# Designing a Minibinder Against a Bacterial Restriction Endonuclease

The target is a bacterial restriction endonuclease, possibly one domain of it.

Target sequence: MINENLLKLIKYYTTKNTDEFLKELSSLSKPTLISVFCDLLTLYINDKNSSKLREIITAIVSDCEILTEKLGYNGFRIEAPDTKIFCEIKPKNVNTPCVKKLDGRGQFTDYTPERFEKDRKINLKILISGFIDGKLIYIIEIPFNCLEKHILNKLRKKFGKNLKRERGNYLRTLEFSYLSYKNCEYIELIFLSENIEEYKNCLTKPFYKFLKSLKEKNK

Starting binder sequence: MDDEELRELIKRLEGLAAFLELSYPGNKEELKEAKKAAKYFMDNYDDIDPKTIFEFAFKFFKALAKGR

A model of the two together, with the target as the first chain:
Amino acid sequence: MINENLLKLIKYYTTKNTDEFLKELSSLSKPTLISVFCDLLTLYINDKNSSKLREIITAIVSDCEILTEKLGYNGFRIEAPDTKIFCEIKPKNVNTPCVKKLDGRGQFTDYTPERFEKDRKINLKILISGFIDGKLIYIIEIPFNCLEKHILNKLRKKFGKNLKRERGNYLRTLEFSYLSYKNCEYIELIFLSENIEEYKNCLTKPFYKFLKSLKEKNK
Amino acid sequence: MDDEELRELIKRLEGLAAFLELSYPGNKEELKEAKKAAKYFMDNYDDIDPKTIFEFAFKFFKALAKGR
């Protein structure tokens, strides 16, 4: 469980509301401030994939809550009192001078036909975010069905046409990029940095054009 | 009483910051900010400046967002 004061400070950091951020820090007691810093360090120590803060930022901006339970997903939304929609958050970061570039990619690890059926059944949402030097640049949301053909093709290559899996056998990584979902009609652009032109050398040229086309469709 | 609990929290923060520095001995300038923050809290408990806290938090959040 993430400390409520830590989540609040991350939210203010994410929105760049500097005056509110300073005001909020000034309102916290000294023991609380120190406890928040302890929790920040603990988060960093425990972040095995070096992605936890980016997952939290993506969730906050996308109106998702972070899921800490052992369900295999890292986010959720409540659409109605009894309706929970699960999210998979895929936050990629590249650092300047951007030898590696953003292309709308994400991946699943240790993937199986059984997980495919689960993901399809629950109407999973995929949040695909990109960061440059830790600064949020974009969030794309797609429903799982935008990836079904791509994933099924990968699963069939690994497990055969009948998707027959022996125990302990996994598709170790299943990668996708914007090419896997670019033609899906249910793509939603949740966030795009106002300064995208300043970062265009950190995006592949086709993906930059794709993001611009998504923004035009949101008009 | 409350001062004793606070002093214990400051020592925990210092220990965590030192542990991070030792665990990631490459040039982790942002991680060294955690050690500086612990020392700042120890040395300036009665006169903590919110702007200084803001500066530590911002640097550390940026470091975490970029990853190791």

Every structure and every binding outcome described here was computed, not measured in a laboratory.

## Three helices against the target's helical face

The first design made three mutations to the starting binder, which served as the first template: I to L at position 10 in the first helix, Y to D at position 24 in the loop after it, and F to V at position 54 in the third helix. It was predicted to bind better, and became the new template. The binder's I10 had rested on the target's I34, and its Y24 on the target's Y44; neither replacement kept a lasting contact. F54 had touched the target's T18, F21 and L25, whereas V54 kept L25 and added L33. Elsewhere, the binder's R12 formed a salt bridge with the target's D39. The smaller valine may have suited its new neighbors better, but the three mutations were not separated, so none can claim the gain.

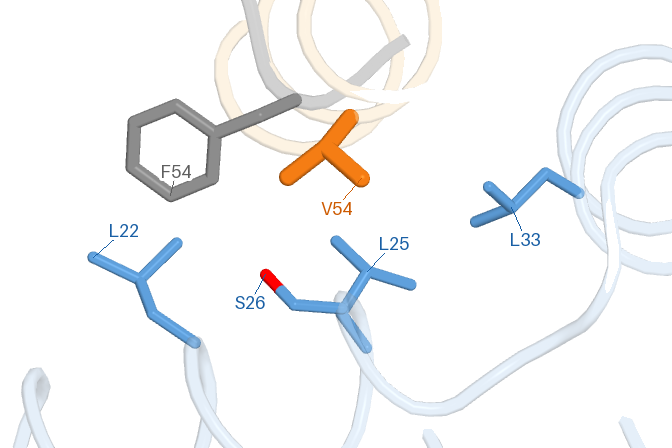
F to V at position 54, with the old side chain in gray, the new one in orange and the target's L22, L25, S26 and L33 in blue. Throughout, dashed lines are the polar contacts of just the one model drawn; some don't hold up in repeat predictions, and the text doesn't count them.

The next design combined M to I at position 1, F to E at position 19 in the first helix, and A to F at position 37 in the second. It came out behind in the prediction, so the template stayed. All three positions kept their partners: the target's P31 for position 1, I45 for position 19 and F37 for position 37. Contacts from the binder's E30 and L31 to the target's Y44 disappeared. A charged glutamate against greasy I45 is a poor match and may have contributed, though the trio cannot be untangled.

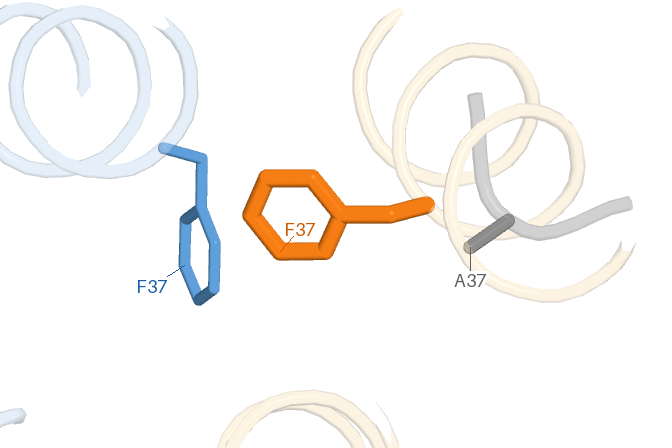
A to F at position 37, beside the target's F37.

A single mutation followed in the first helix: L to Q at position 16. This design outperformed the template in silico and replaced it. The binder's L16 had sat against the target's C38 and L41. Q16 instead lay against I45 and hydrogen-bonded to N46. The likely reason is polarity: glutamine can pair with the polar N46, which leucine cannot.

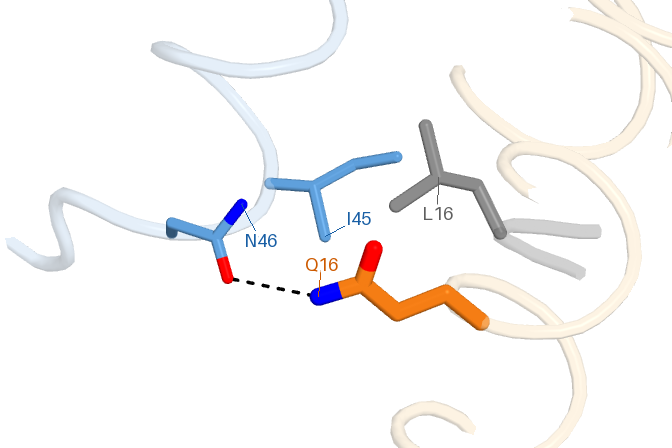
L to Q at position 16, beside the target's I45 and N46.

## The second and third helices

Three mutations came together next: D to Q at position 47, near the end of the second helix, and F to L at position 60 and A to F at position 65, both in the third. The design was predicted to bind about as well as the template, which was kept. Position 47 merely grazed the target's K30 before and after. L60 held the same neighbors as F60: the target's F37, L40, L41 and Y44. F65 kept the alanine's contacts with Y13 and G134 and its backbone hydrogen bond to R54, while adding I10, T14 and L53. Meanwhile, the binder's Q16 lost its contacts with I45 and N46. Gains and losses may have offset each other, but the contacts cannot settle that.

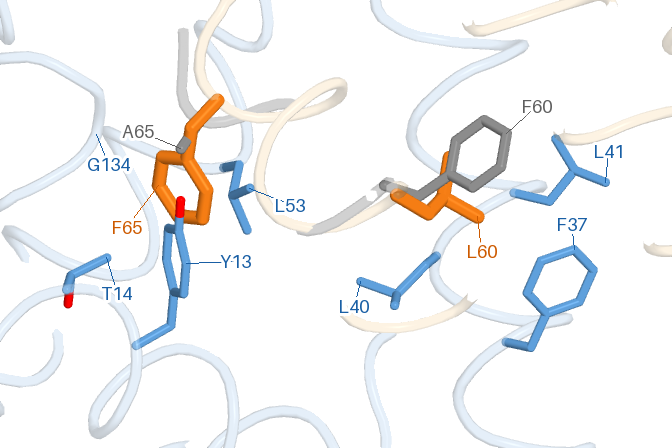
F to L at position 60 and A to F at position 65, with the target's Y13, T14, F37, L40, L41, L53 and G134.

Another trio placed E to D at position 30 and A to F at position 34, both in the second helix, with G to T at position 67 in the C-terminal tail. Its predicted binding was worse, and the template stood. D30 kept its contact with the target's Y44 and added a hydrogen bond, and T67 gained one to N93. In contrast, A34 had nestled against L41, Y44 and I45, while F34 only skimmed F37 and L41. Phenylalanine may be too large for the space alanine filled, although the joint result does not prove it.

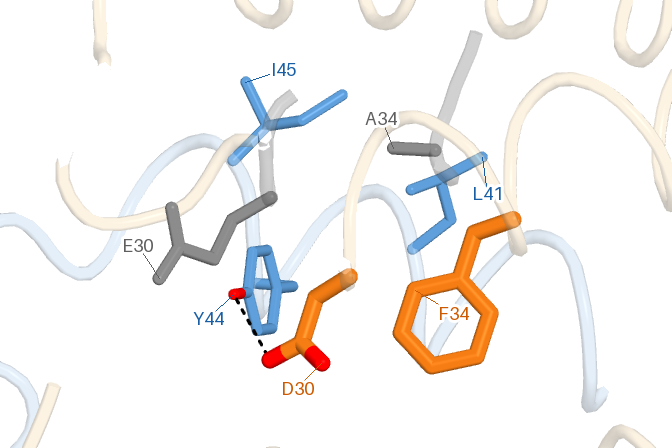
E to D at position 30 and A to F at position 34, with the target's L41, Y44 and I45.

A to S at position 57, in the middle of the third helix, was tested alone. The prediction showed no real change, and the template was retained. Both side chains made only light contact with the target's L25, F37 and L40. With so slight a contact, one added hydroxyl probably had little to alter.

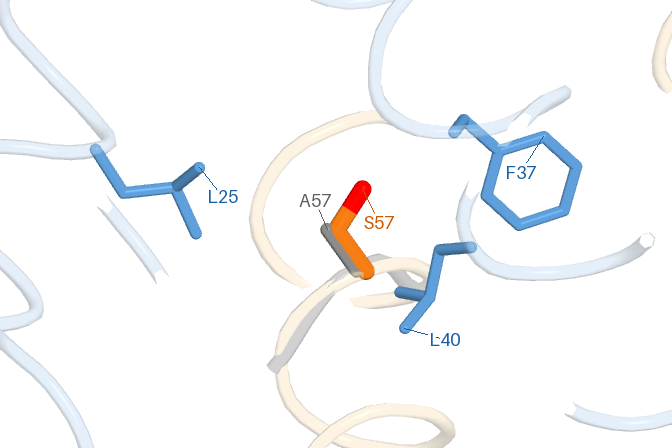
A to S at position 57, near the target's L25, F37 and L40.

## Around the turn between helices 2 and 3

Next came P to D at position 50, where the third helix begins. The design came out ahead in the prediction and became the template. P50 had touched the target's K30; D50 lay against L33 instead, and a backbone hydrogen bond from the binder's D46 to K30 was lost. These contacts do not explain the gain. A negative charge may suit the neighborhood of basic K30, but no salt bridge appeared.

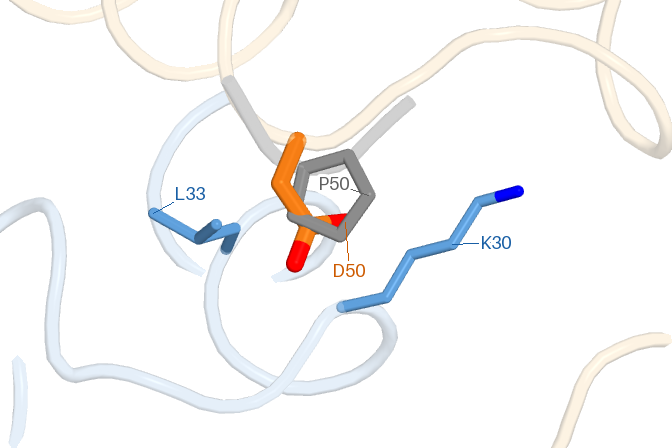
P to D at position 50, near the target's K30 and L33.

In the second helix, F to N at position 41 was predicted to diminish binding severely, and the template was unchanged. The binder's F41 had lain against the target's F37. With N41, the model could not place the binder reliably, so no new contacts can be read. Asparagine is small and polar, and probably a poor substitute for an aromatic ring beside another.

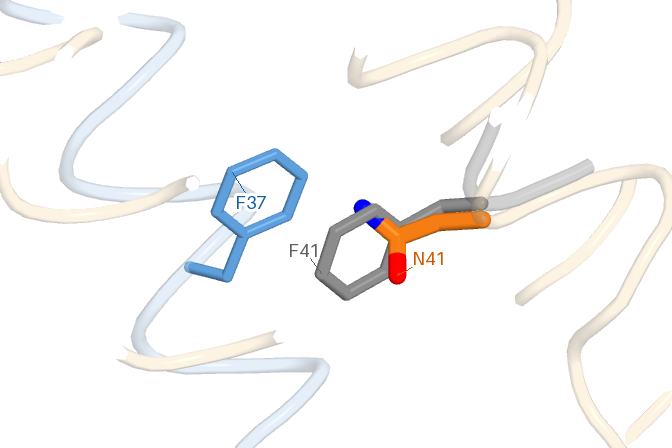
F to N at position 41, near the target's F37.

One turn earlier in that helix, A to Y at position 37 underperformed in silico by a wide margin, leaving the template in place. Y37 still touched the target's F37, as A37 had, but the binder's A63 lost its contact with Y44. Tyrosine's bulk is a plausible problem where a small alanine had fitted.

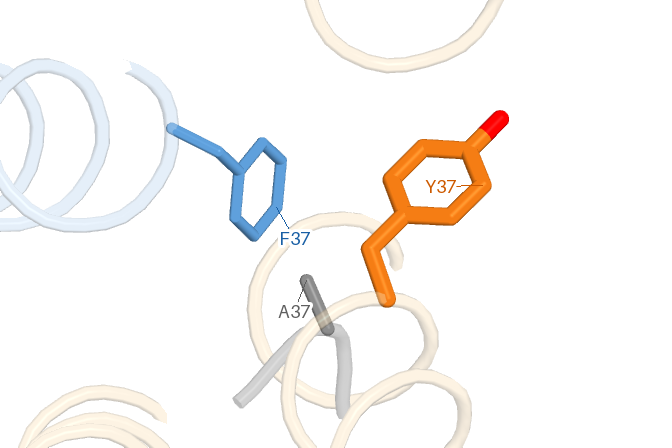
A to Y at position 37, beside the target's F37.

I to Q at position 53, early in the third helix, was also predicted to bind far worse, so the template remained. I53 had touched the target's K30, L33 and I34; Q53 kept the first two and lost I34. The binder's Q16 also lost its hydrogen bond to N46. A polar amide is probably a poor fit beside L33 and I34.

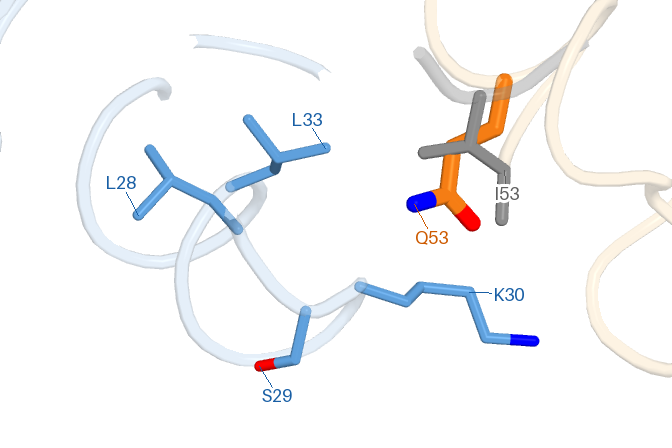
I to Q at position 53, with the target's L28, S29, K30 and L33.

## The far half of helix 3

L to K at position 64, near the end of the third helix, came out behind in the prediction and was not carried forward. L64 had rested on the target's L43, Y44, D47 and L53. K64 kept most of these and added hydrogen bonds: from its side chain to the backbone of D47, and to S50. More polar contacts did not mean better predicted binding. Placing a charge among L43, Y44 and L53 may have cost more than those bonds returned.

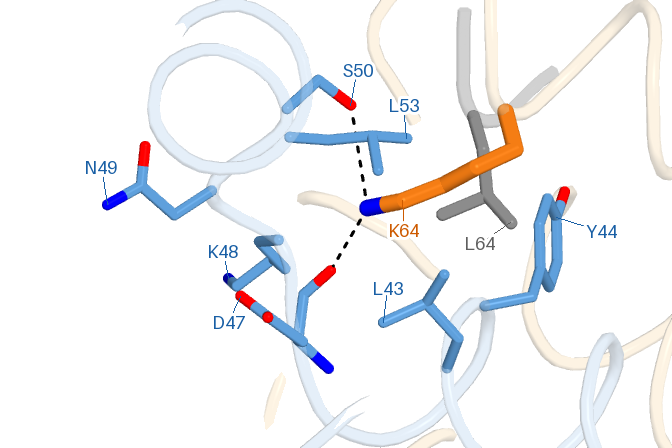
L to K at position 64, with the target's L43, Y44, D47, K48, N49, S50 and L53.

With F to L at position 58, in the middle of that helix, the design was predicted to bind worse, and the template held. F58 had touched the target's T18, F21 and L22; L58 reached only the latter two. Leucine is smaller and lacks the aromatic ring, which probably left this spot less well filled.

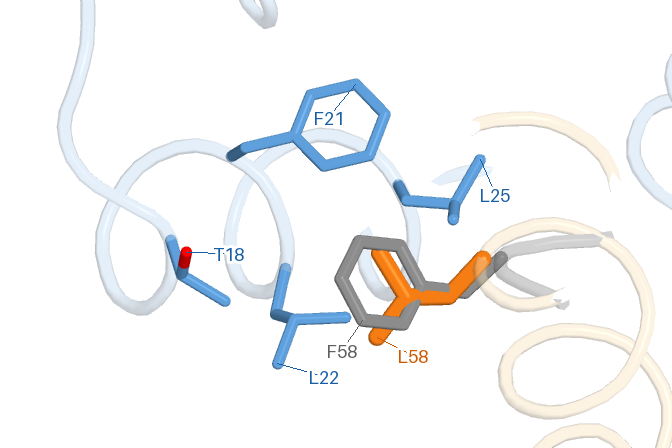
F to L at position 58, with the target's T18, F21, L22 and L25.

A to L at position 65, one residue after L64, was predicted to bind far worse and was dropped. A65 had touched the target's Y13 and G134 while its backbone hydrogen-bonded to R54. L65 kept Y13 and gained I10 and L53, but lost both G134 and the backbone bond. The larger side chain may have prevented the close approach that alanine allowed.

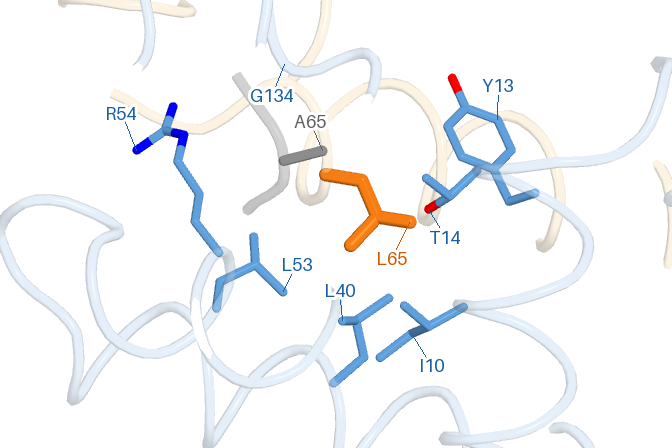
A to L at position 65, with the target's I10, Y13, T14, L40, L53, R54 and G134.

## The end of helix 2 and the C-terminal tail

D to E at position 46, near the end of the second helix, was predicted to diminish binding, so the template stayed. D46 had only brushed the target's K30, while E46 made a backbone hydrogen bond to it. Several contacts from the first helix vanished, including those of the binder's L10 with F37 and L13 with C38. The charge was unchanged, so the extra length is one possible cause, but the contacts give no clear explanation.

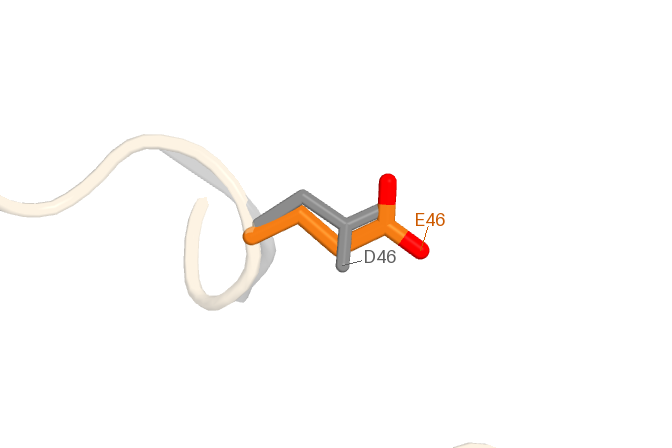
D to E at position 46, with no target residue close enough to be drawn.

Another design joined L to K at position 31 in the second helix, K to G at position 66 at the end of the third, and R to L at position 68 in the tail. Its predicted binding was worse, and it was set aside. L31 had rested on the target's I45, which K31 hardly reached. G66 kept the backbone hydrogen bond to N93 and added one to N95, but lost the side-chain contacts with N95 and D133. R68 had touched Y44, hydrogen-bonded to its backbone, and bonded through its own backbone to S50; L68 had only N95. Leucine cannot replace arginine's polar bonds, a likely but unproven share of the loss.

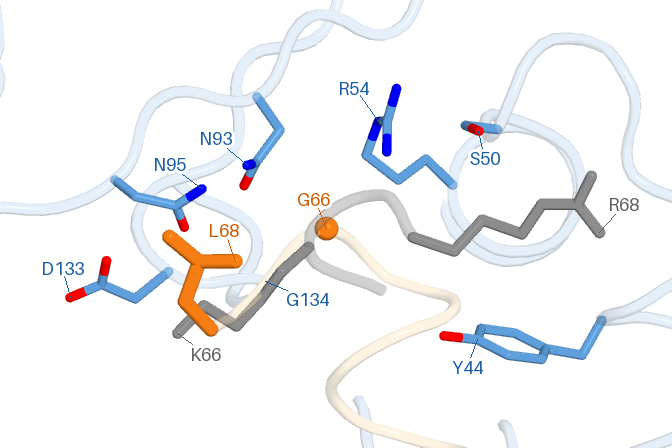
K to G at position 66 and R to L at position 68, with the target's Y44, S50, R54, N93, N95, D133 and G134.

L to F at position 31 was then combined with F to L at position 60 and A to F at position 65. This trio was predicted to bind far worse, and the template was kept. F31 still touched the target's I45, L60 gained L40, and F65 again added I10, T14 and L53. However, Q16 lost its contacts with I45 and N46. The changes at 60 and 65 had earlier appeared together without a clear penalty, so the bulkier F31 is a suspect. It is not proven guilty, because that earlier design also carried Q47 and had P50.

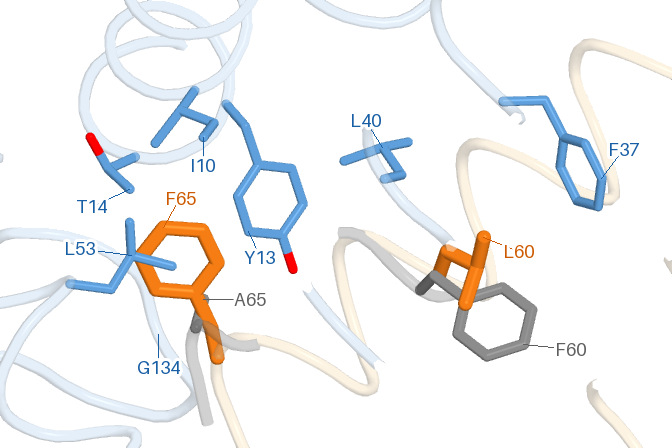
F to L at position 60 and A to F at position 65, with the target's I10, Y13, T14, F37, L40, L53 and G134.

Y to F at position 45, in the second helix, was tested alone. It underperformed the template in silico and was not adopted. Both side chains rested on the target's I34, while the binder's L64 lost its contact with D47. Phenylalanine lacks tyrosine's hydroxyl, which may matter, but the contacts do not show how.

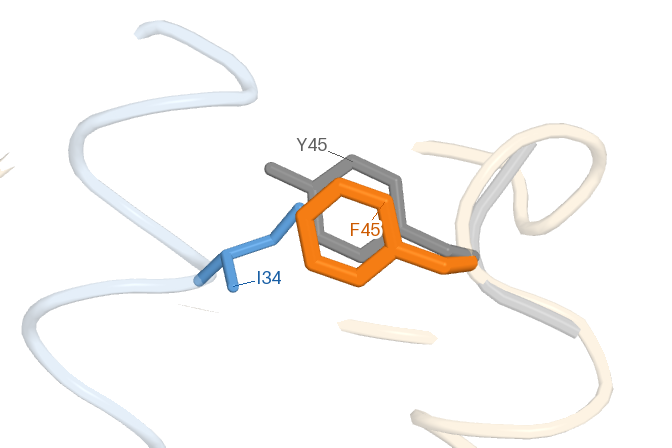
Y to F at position 45, beside the target's I34.

R to A at position 68, in the tail, was predicted to diminish binding greatly, and the template stood. R68 had offered the same contacts with Y44 and S50 described above; A68 held none of them. Losing the long, polar side chain is the probable reason.

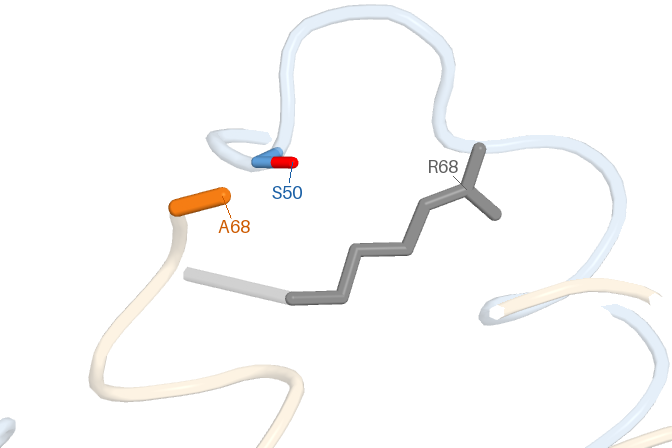
R to A at position 68, near the target's S50.

## The complete binder

The best design overall carried L10, Q16, D24, D50 and V54, and was predicted to bind far better than the starting binder.

Final binder sequence: MDDEELRELLKRLEGQAAFLELSDPGNKEELKEAKKAAKYFMDNYDDIDDKTIVEFAFKFFKALAKGR

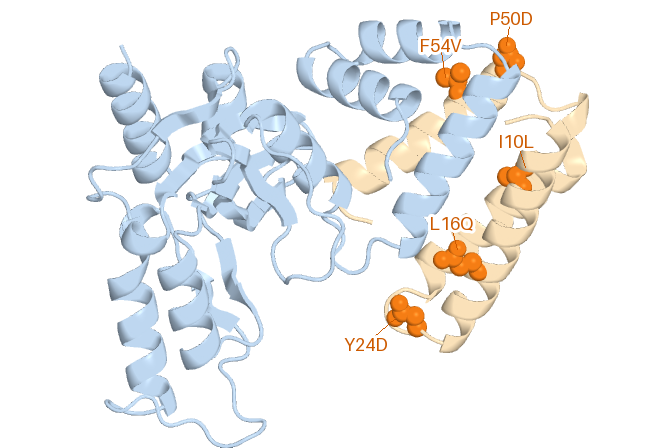
The whole final complex, with the target in pale blue, the binder in pale orange and the side chains that differ from the start as orange spheres.

## What this target wants from a binder

The predictions favor a greasy core with well-chosen polar edges. In the third helix, they favor a hydrophobic residue at 53, an aromatic one at 58 and leucine at 64. F61 touches the target's I10, Y13, F21, L40 and L53 and looks central, though it was never varied. In the second helix, F41 appears important against the target's F37, and tyrosine was preferred to phenylalanine at 45.

Small residues matter too. Alanine was favored over tyrosine at 37 and over leucine at 65. Phenylalanine at 34, 37 and 65 was tried only in combinations, so its own effect is uncertain.

At the edges, the predictions favor glutamine at 16, near the target's N46, and arginine at 68, near Y44 and S50. Aspartate was preferred to proline at 50 and to glutamate at 46, for reasons the contacts leave open. What to avoid, on this evidence, is polarity in the core at 41, 53 or 64, bulk where alanine fits closely, and the loss of arginine at 68.